Tuning a minibinder against a CheW-like protein

The target was a CheW-like domain-containing protein from a BD1-7 clade bacterium. Its site combined a loop of mixed hydrophobic and polar residues with neighbouring strands and helices.

Target sequence: MTQHLQQFLHVQCQQFDLLVPVSQIHEVVGSAAAGTQADQHTLRWRDETLPVMNLTAQLTGQADQQVGDYLILSGAEGNHNVAVGVSQVVNIESLAEDAFSEIPQLDFPFNDYFDKAYVHPQRQQCIYRLKDMTLLAEVGEPT

Starting 63-residue binder: MPRRFSMEQIERIMEEEPEFFRAFVEDLLGPMDANPGGFGYSPEDLEEIKRRLRELYREYERR

Every structure and outcome here was computed, and none was measured in an assay. At the start, the binder's first helix and its loops lay against target residues Pro104 to Phe108, while its second helix crossed the strands carrying the target's Phe16, Val119 and Tyr128. All swaps were in the binder, each design being made from the best so far, the parent. Residues numbered above 100 always belong to the target.

Swapping arginine 4 to phenylalanine, phenylalanine 20 to proline and aspartate 27 to glutamate seemed to diminish predicted affinity. The binder could no longer be placed reliably. Phe20 had rested against Pro104, Ala117 and Val119, and proline probably both emptied that patch and strained the helix, though the other swaps may have contributed.

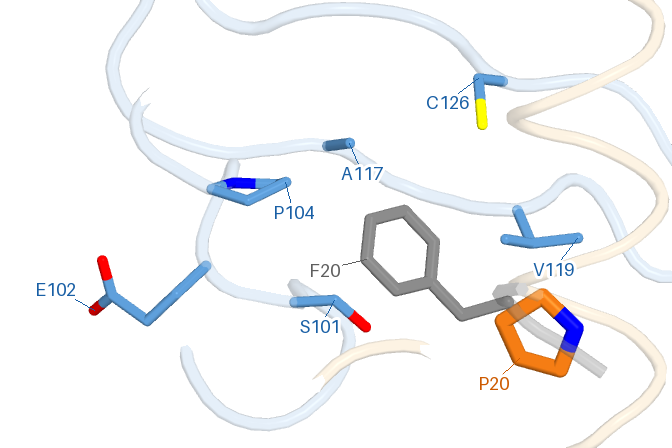
Phenylalanine 20 to proline, overlaid on the parent's pose, with the old side chain gray, the new one orange, and target residues including Pro104 and Val119 blue. These views use one predicted model apiece and draw its polar contacts as dashes; the text follows the consensus of the predictions, so the two can differ.

With glycine 38 to isoleucine and phenylalanine 39 to valine, modelled binding improved. Gly38 had made no lasting contact, whereas Ile38 nestled against the target's Phe16, Leu59 and Phe110 and formed a backbone hydrogen bond with Phe110. That plausibly outweighed the packing lost by shrinking position 39. This design became the parent.

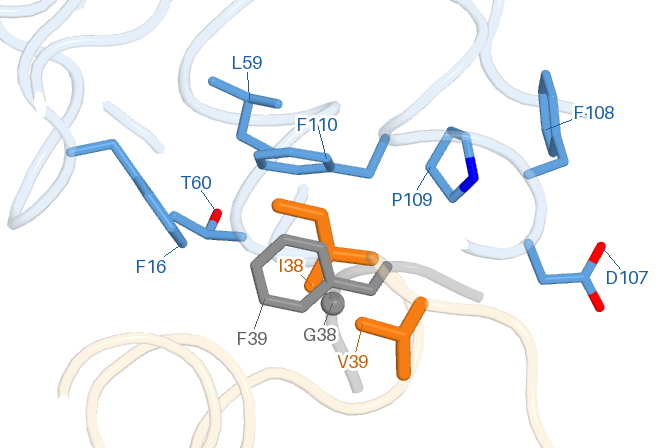
Glycine 38 to isoleucine and phenylalanine 39 to valine, near target Phe16, Leu59, Phe108 and Phe110.

The predicted affinity of the design with phenylalanine 5 to methionine and alanine 23 to asparagine decreased sharply. No dependable complex emerged. Phe5 had touched Leu106, and Ala23 had fitted against Val119 and Gln125, where a larger, polar side chain may have lacked room.

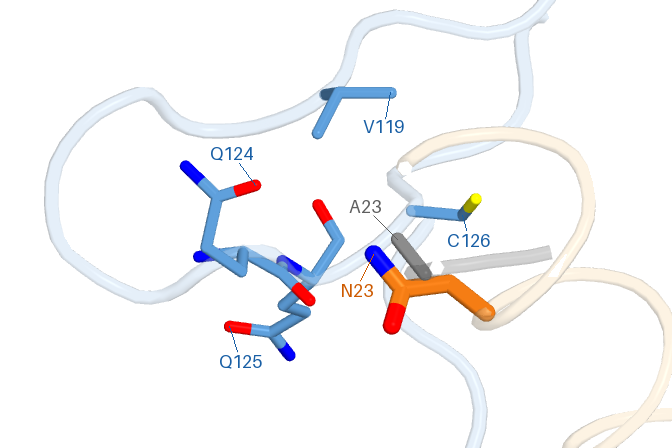
Alanine 23 to asparagine, near target Val119 and Gln125.

Once isoleucine 13 to histidine, phenylalanine 20 to leucine and asparagine 35 to leucine were present, the binder's computed hold loosened greatly. Its position became uncertain. Ile13 and Phe20 had both covered Pro104, so a polar ring and a smaller side chain probably weakened one shared hydrophobic cluster.

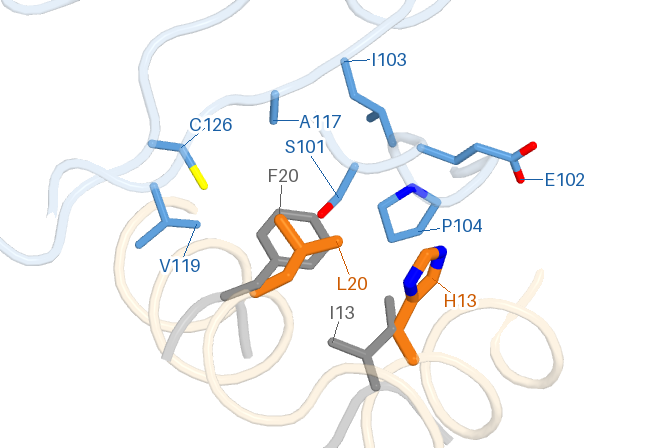
Phenylalanine 20 to leucine and isoleucine 13 to histidine, near target Pro104 and Val119.

Binding-wise, the phenylalanine 5 to threonine design was predicted to be about unchanged. Thr5 gave up the contact with Leu106, while the binder's Ser6 gained a hydrogen bond to the Gln105 backbone, perhaps compensating. The parent was kept.

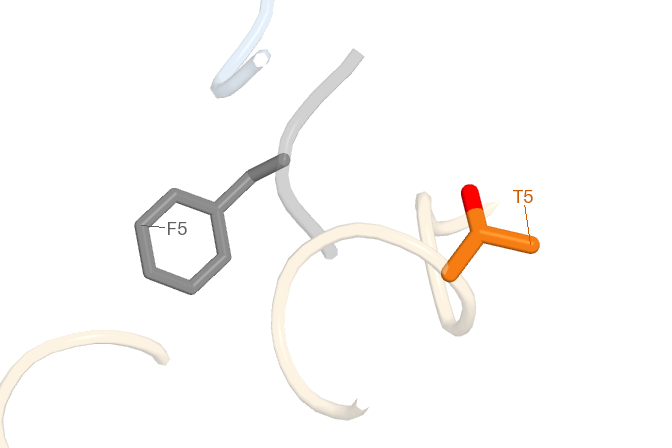
Phenylalanine 5 to threonine, with the parent overlaid on the new pose.

Swapping glutamate 19 to glutamine, alanine 23 to glycine and phenylalanine 24 to valine seemed to cut predicted affinity severely. There was no convincing placement. Valine likely could not span Pro104, Leu106 and Tyr128 as Phe24 had, and glycine removed Ala23's methyl group and may have destabilized the helix.

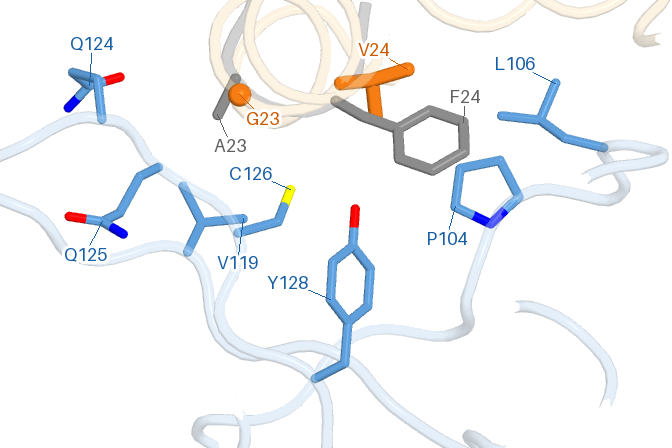
Phenylalanine 24 to valine and alanine 23 to glycine, near target Leu106, Val119 and Tyr128.

As for arginine 4 to phenylalanine with leucine 28 to arginine, modelled binding suffered badly. Both original residues had only grazed the target, and the new complex was unreliable, so contacts explained little. One possibility was that Arg28 brought a charge too near hydrophobic Leu106 and Phe110.

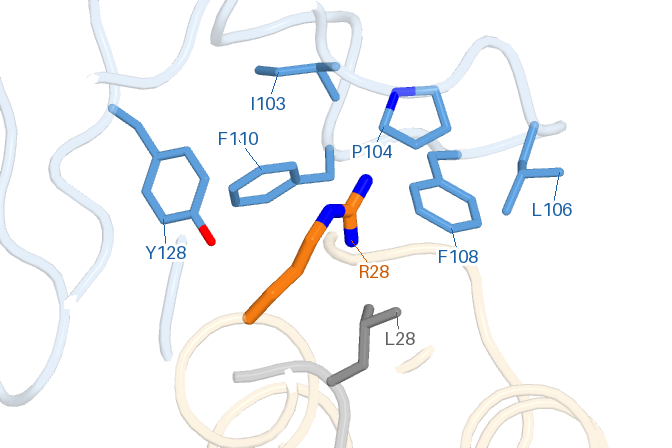
Leucine 28 to arginine, near target Leu106, Phe108 and Phe110.

The proline 31 to isoleucine design's predicted affinity increased. Pro31 had touched the target's Gln15 and Phe16, whereas Ile31 lay against its Phe16 and Phe110, both of which the binder's Ile38 relinquished. Isoleucine probably suited these aromatic rings, and it also restored a backbone NH within the second helix. This single swap was carried forward.

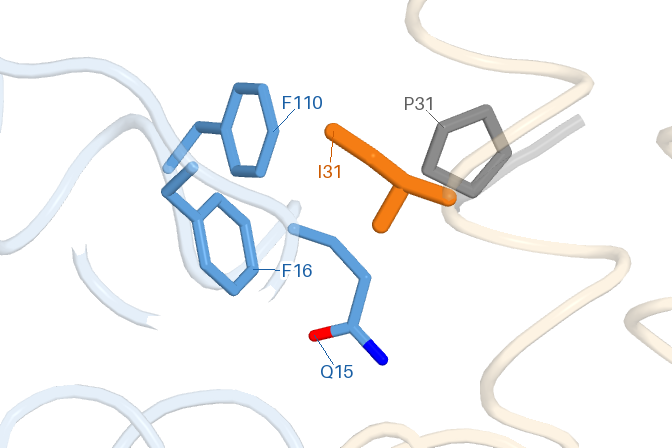
Proline 31 to isoleucine, near target Gln15, Phe16 and Phe110.

With serine 6 to leucine, isoleucine 38 to phenylalanine and tyrosine 41 to histidine in place, the computed hold loosened. Phe38 kept the same partners, but Ser6's hydrogen bond to the Leu106 backbone and Tyr41's to the Asp107 backbone disappeared, along with the binder's Arg3 salt bridges. Poorer anchoring of the target loop was a plausible cause.

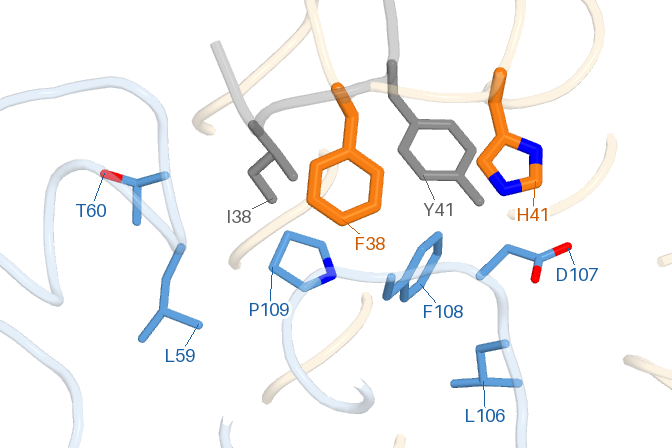
Isoleucine 38 to phenylalanine and tyrosine 41 to histidine, near target Asp107, Phe108 and Pro109.

In predicted binding, the design with isoleucine 10 to phenylalanine, aspartate 27 to leucine and valine 39 to isoleucine was heavily impaired. Phe10 added contact with Pro104, but Leu27 could not hydrogen-bond to Tyr128 as aspartate had, and position 39 lost its backbone bond to the target's Leu59. Either loss may have mattered.

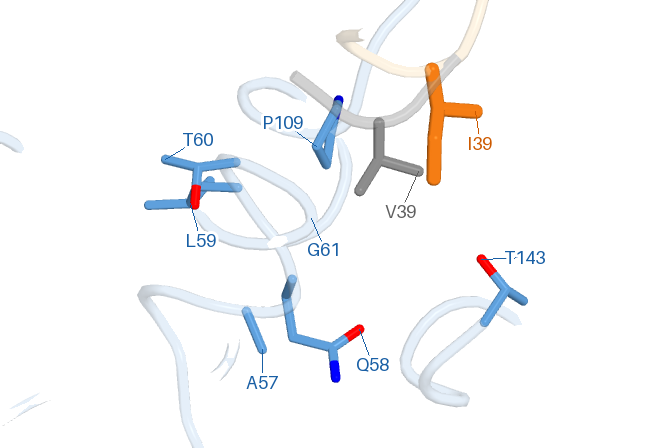
Valine 39 to isoleucine, near target Leu59 and Thr60.

Swapping arginine 3 to lysine and arginine 4 to valine seemed to lower modelled affinity. Arg3 had formed salt bridges with Asp107 and Asp112, while Lys3, despite its matching charge, only brushed Asp107. Position 4 also lost its backbone hydrogen bond to Asp107.

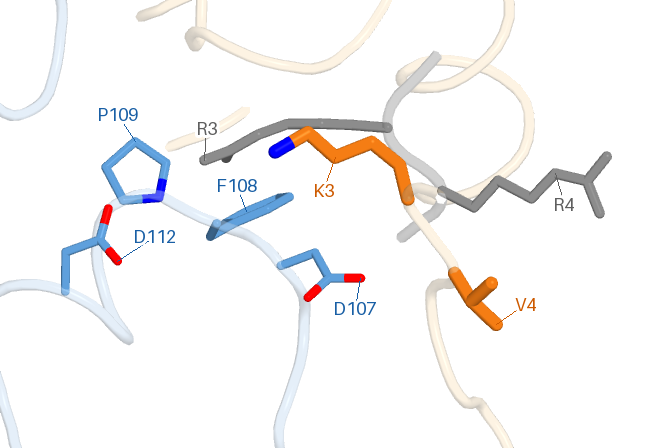
Arginine 3 to lysine and arginine 4 to valine, near target Asp107 and Asp112.

With arginine 4 to glutamine and tyrosine 41 to aspartate, predicted binding suffered. Both old residues had hydrogen-bonded to Asp107, and neither replacement stayed in touch with the target. Asp41 offered Phe108 no ring to lean on and may have been repelled by Asp107.

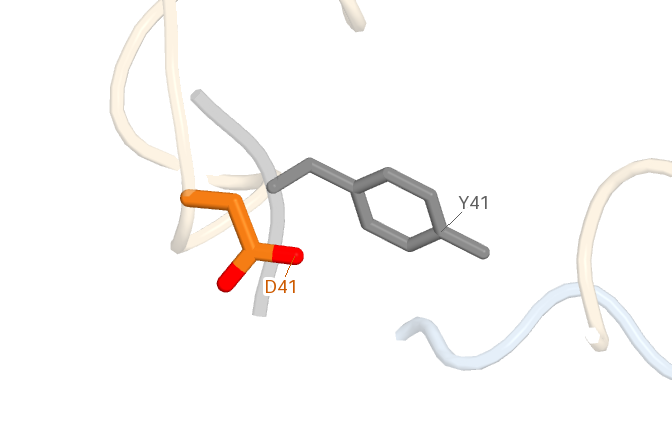
Tyrosine 41 to aspartate, with the parent overlaid on the new pose.

The computed affinity of the design with phenylalanine 24 to lysine, leucine 28 to methionine and valine 39 to isoleucine fell steeply. No trustworthy arrangement was found. Phe24 had sat among Pro104, Leu106, Phe110 and Tyr128, probably a costly place to bury a charge.

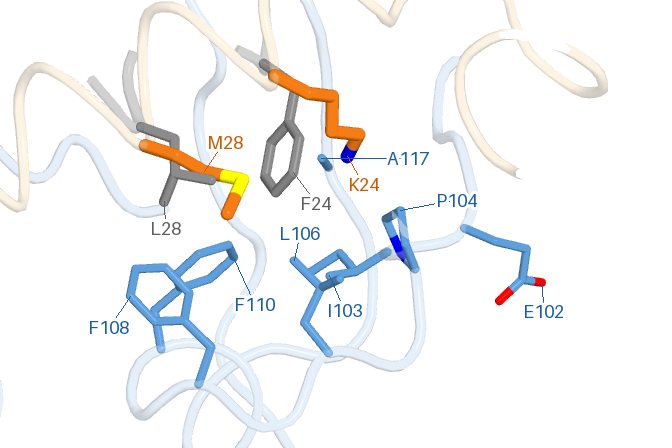
Phenylalanine 24 to lysine and leucine 28 to methionine, near target Pro104, Leu106 and Phe110.

With glutamate 19 to tryptophan present, the predicted hold stayed about the same. Trp19 reached Val119, where glutamate had made no regular contact, but this extra packing apparently added little. The swap was not kept.

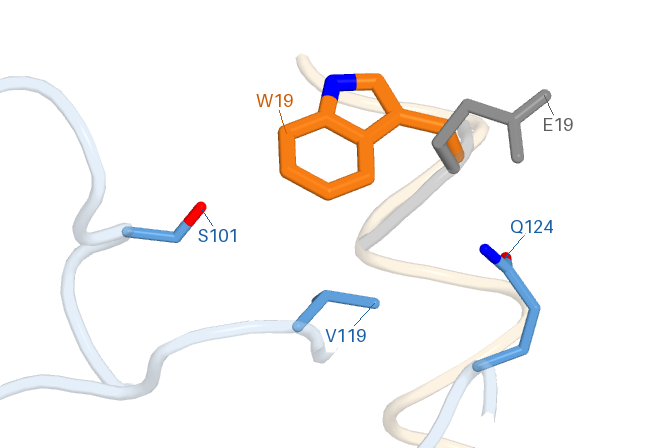
Glutamate 19 to tryptophan, near target Ser101, Val119 and Gln124.

Binding-wise, the design with phenylalanine 24 to leucine and valine 39 to phenylalanine was modelled as improved. Leu24 touched less of the target but remained hydrophobic against Pro104. The restored Phe39 traded the target's Leu59 and Thr60 for Pro109 and Phe110, which may have compensated. The binder's Arg3 salt bridges vanished, suggesting they were dispensable here. This design became the parent.

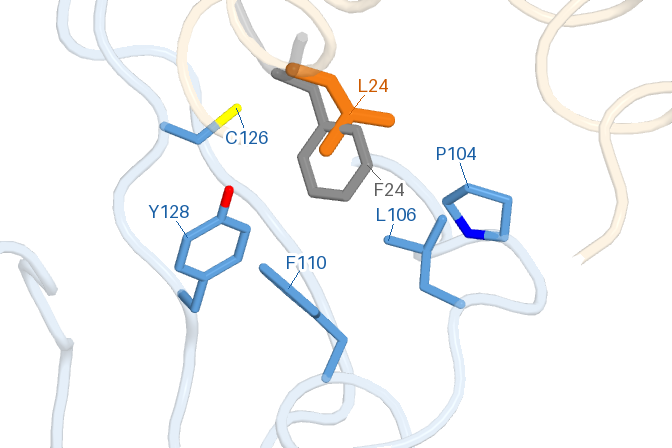
Phenylalanine 24 to leucine, near target Pro104, Leu106 and Tyr128.

Swapping phenylalanine 5 to leucine, phenylalanine 20 to tryptophan and arginine 22 to lysine seemed to diminish predicted affinity greatly. Trp20 gained a hydrogen bond to the Glu102 backbone, but the binder shifted and its Ala23 left Val119 and Gln125. The larger ring may have levered the helix out of place.

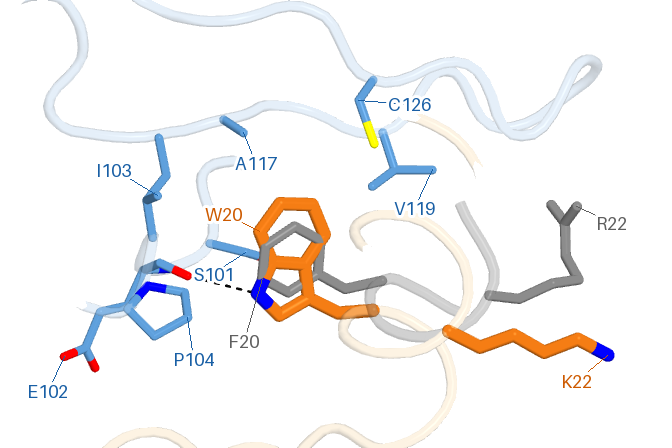
Phenylalanine 20 to tryptophan and arginine 22 to lysine, near target Glu102, Ala117 and Val119.

As for arginine 4 to glycine, glycine 30 to arginine and tyrosine 41 to tryptophan, computed binding improved. Gly4 gave up a salt bridge but paired its backbone with those of Leu106 and Asp107, perhaps helped by glycine's flexibility. Arg30 reached the backbone of the target's Gln15 from a previously idle position, and Trp41 hydrogen-bonded to Asp107 where tyrosine had bonded to Leu106. All three were carried forward, their individual shares unknown.

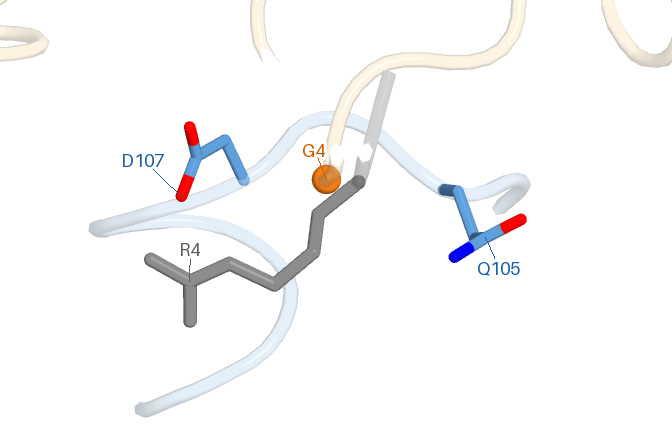
Arginine 4 to glycine, near target Gln105 and Asp107.

The predicted affinity of the design with glutamine 9 to serine and isoleucine 31 to asparagine decreased. Serine appeared too short to keep Gln9's hydrogen bonds with Gln105. Asn31 gained one to the target's Gln15, but set a polar group against the neighbouring Phe16.

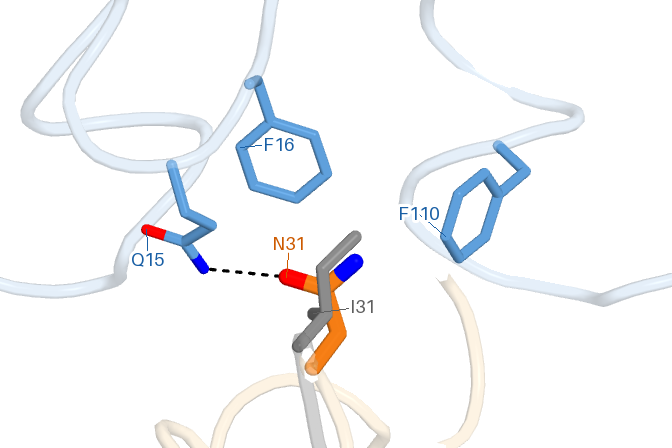
Isoleucine 31 to asparagine, near target Gln15, Phe16 and Phe110.

Once leucine 28 to tryptophan and isoleucine 38 to threonine were present, the modelled hold loosened drastically. Trp28 touched more than leucine had and hydrogen-bonded to Tyr128, yet the binder's Gly4 and Ser6 lost their backbone pairing, and Thr38 lost contact with the target's Thr60. The bulky indole may have crowded the target loop.

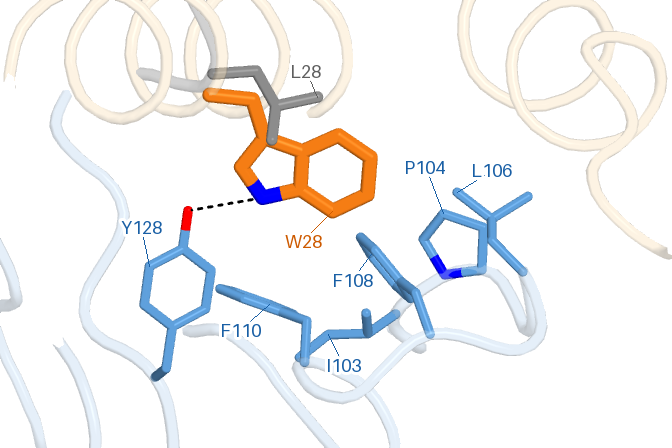
Leucine 28 to tryptophan, near target Leu106, Phe108, Phe110 and Tyr128.

The best design was the one that introduced Gly4, Arg30 and Trp41. It also inherited Leu24, Ile31 and Ile38, with position 39 back at phenylalanine, and was predicted to bind far better than the start, with a confidently modelled interface.

Its sequence: MPRGFSMEQIERIMEEEPEFFRALVEDLLRIMDANPGIFGWSPEDLEEIKRRLRELYREYERR

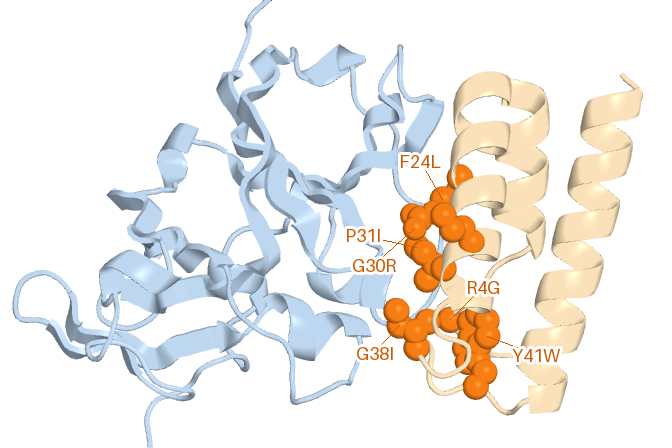
The final complex, with the target pale blue, the binder pale orange, and side chains that differ from the start as orange spheres.

Overall, the predictions favored a closely sized hydrophobic face on the binder's second helix: phenylalanine at 20 against Pro104 and Val119, a small alanine at 23, leucines at 24 and 28, and isoleucine at 31 against the target's Phe16. Hydrophobic binder residues at 38 and 39 extended that face over the target's Phe16, Phe108 and Phe110. Around it, they favored hydrogen bonds from the binder's Asp27 to Tyr128, and from its Gln9, Trp41 and backbone at 4 and 6 to the Gln105 to Asp107 stretch.

They disfavored designs with positive charge at binder positions 24 or 28, tryptophan at 20 or 28, smaller residues at 20, or aspartate at 41, and extra contacts alone guaranteed nothing. Since most swaps came in groups, these preferences remained inferences, with Ile31 the only predicted gain traced to a single swap.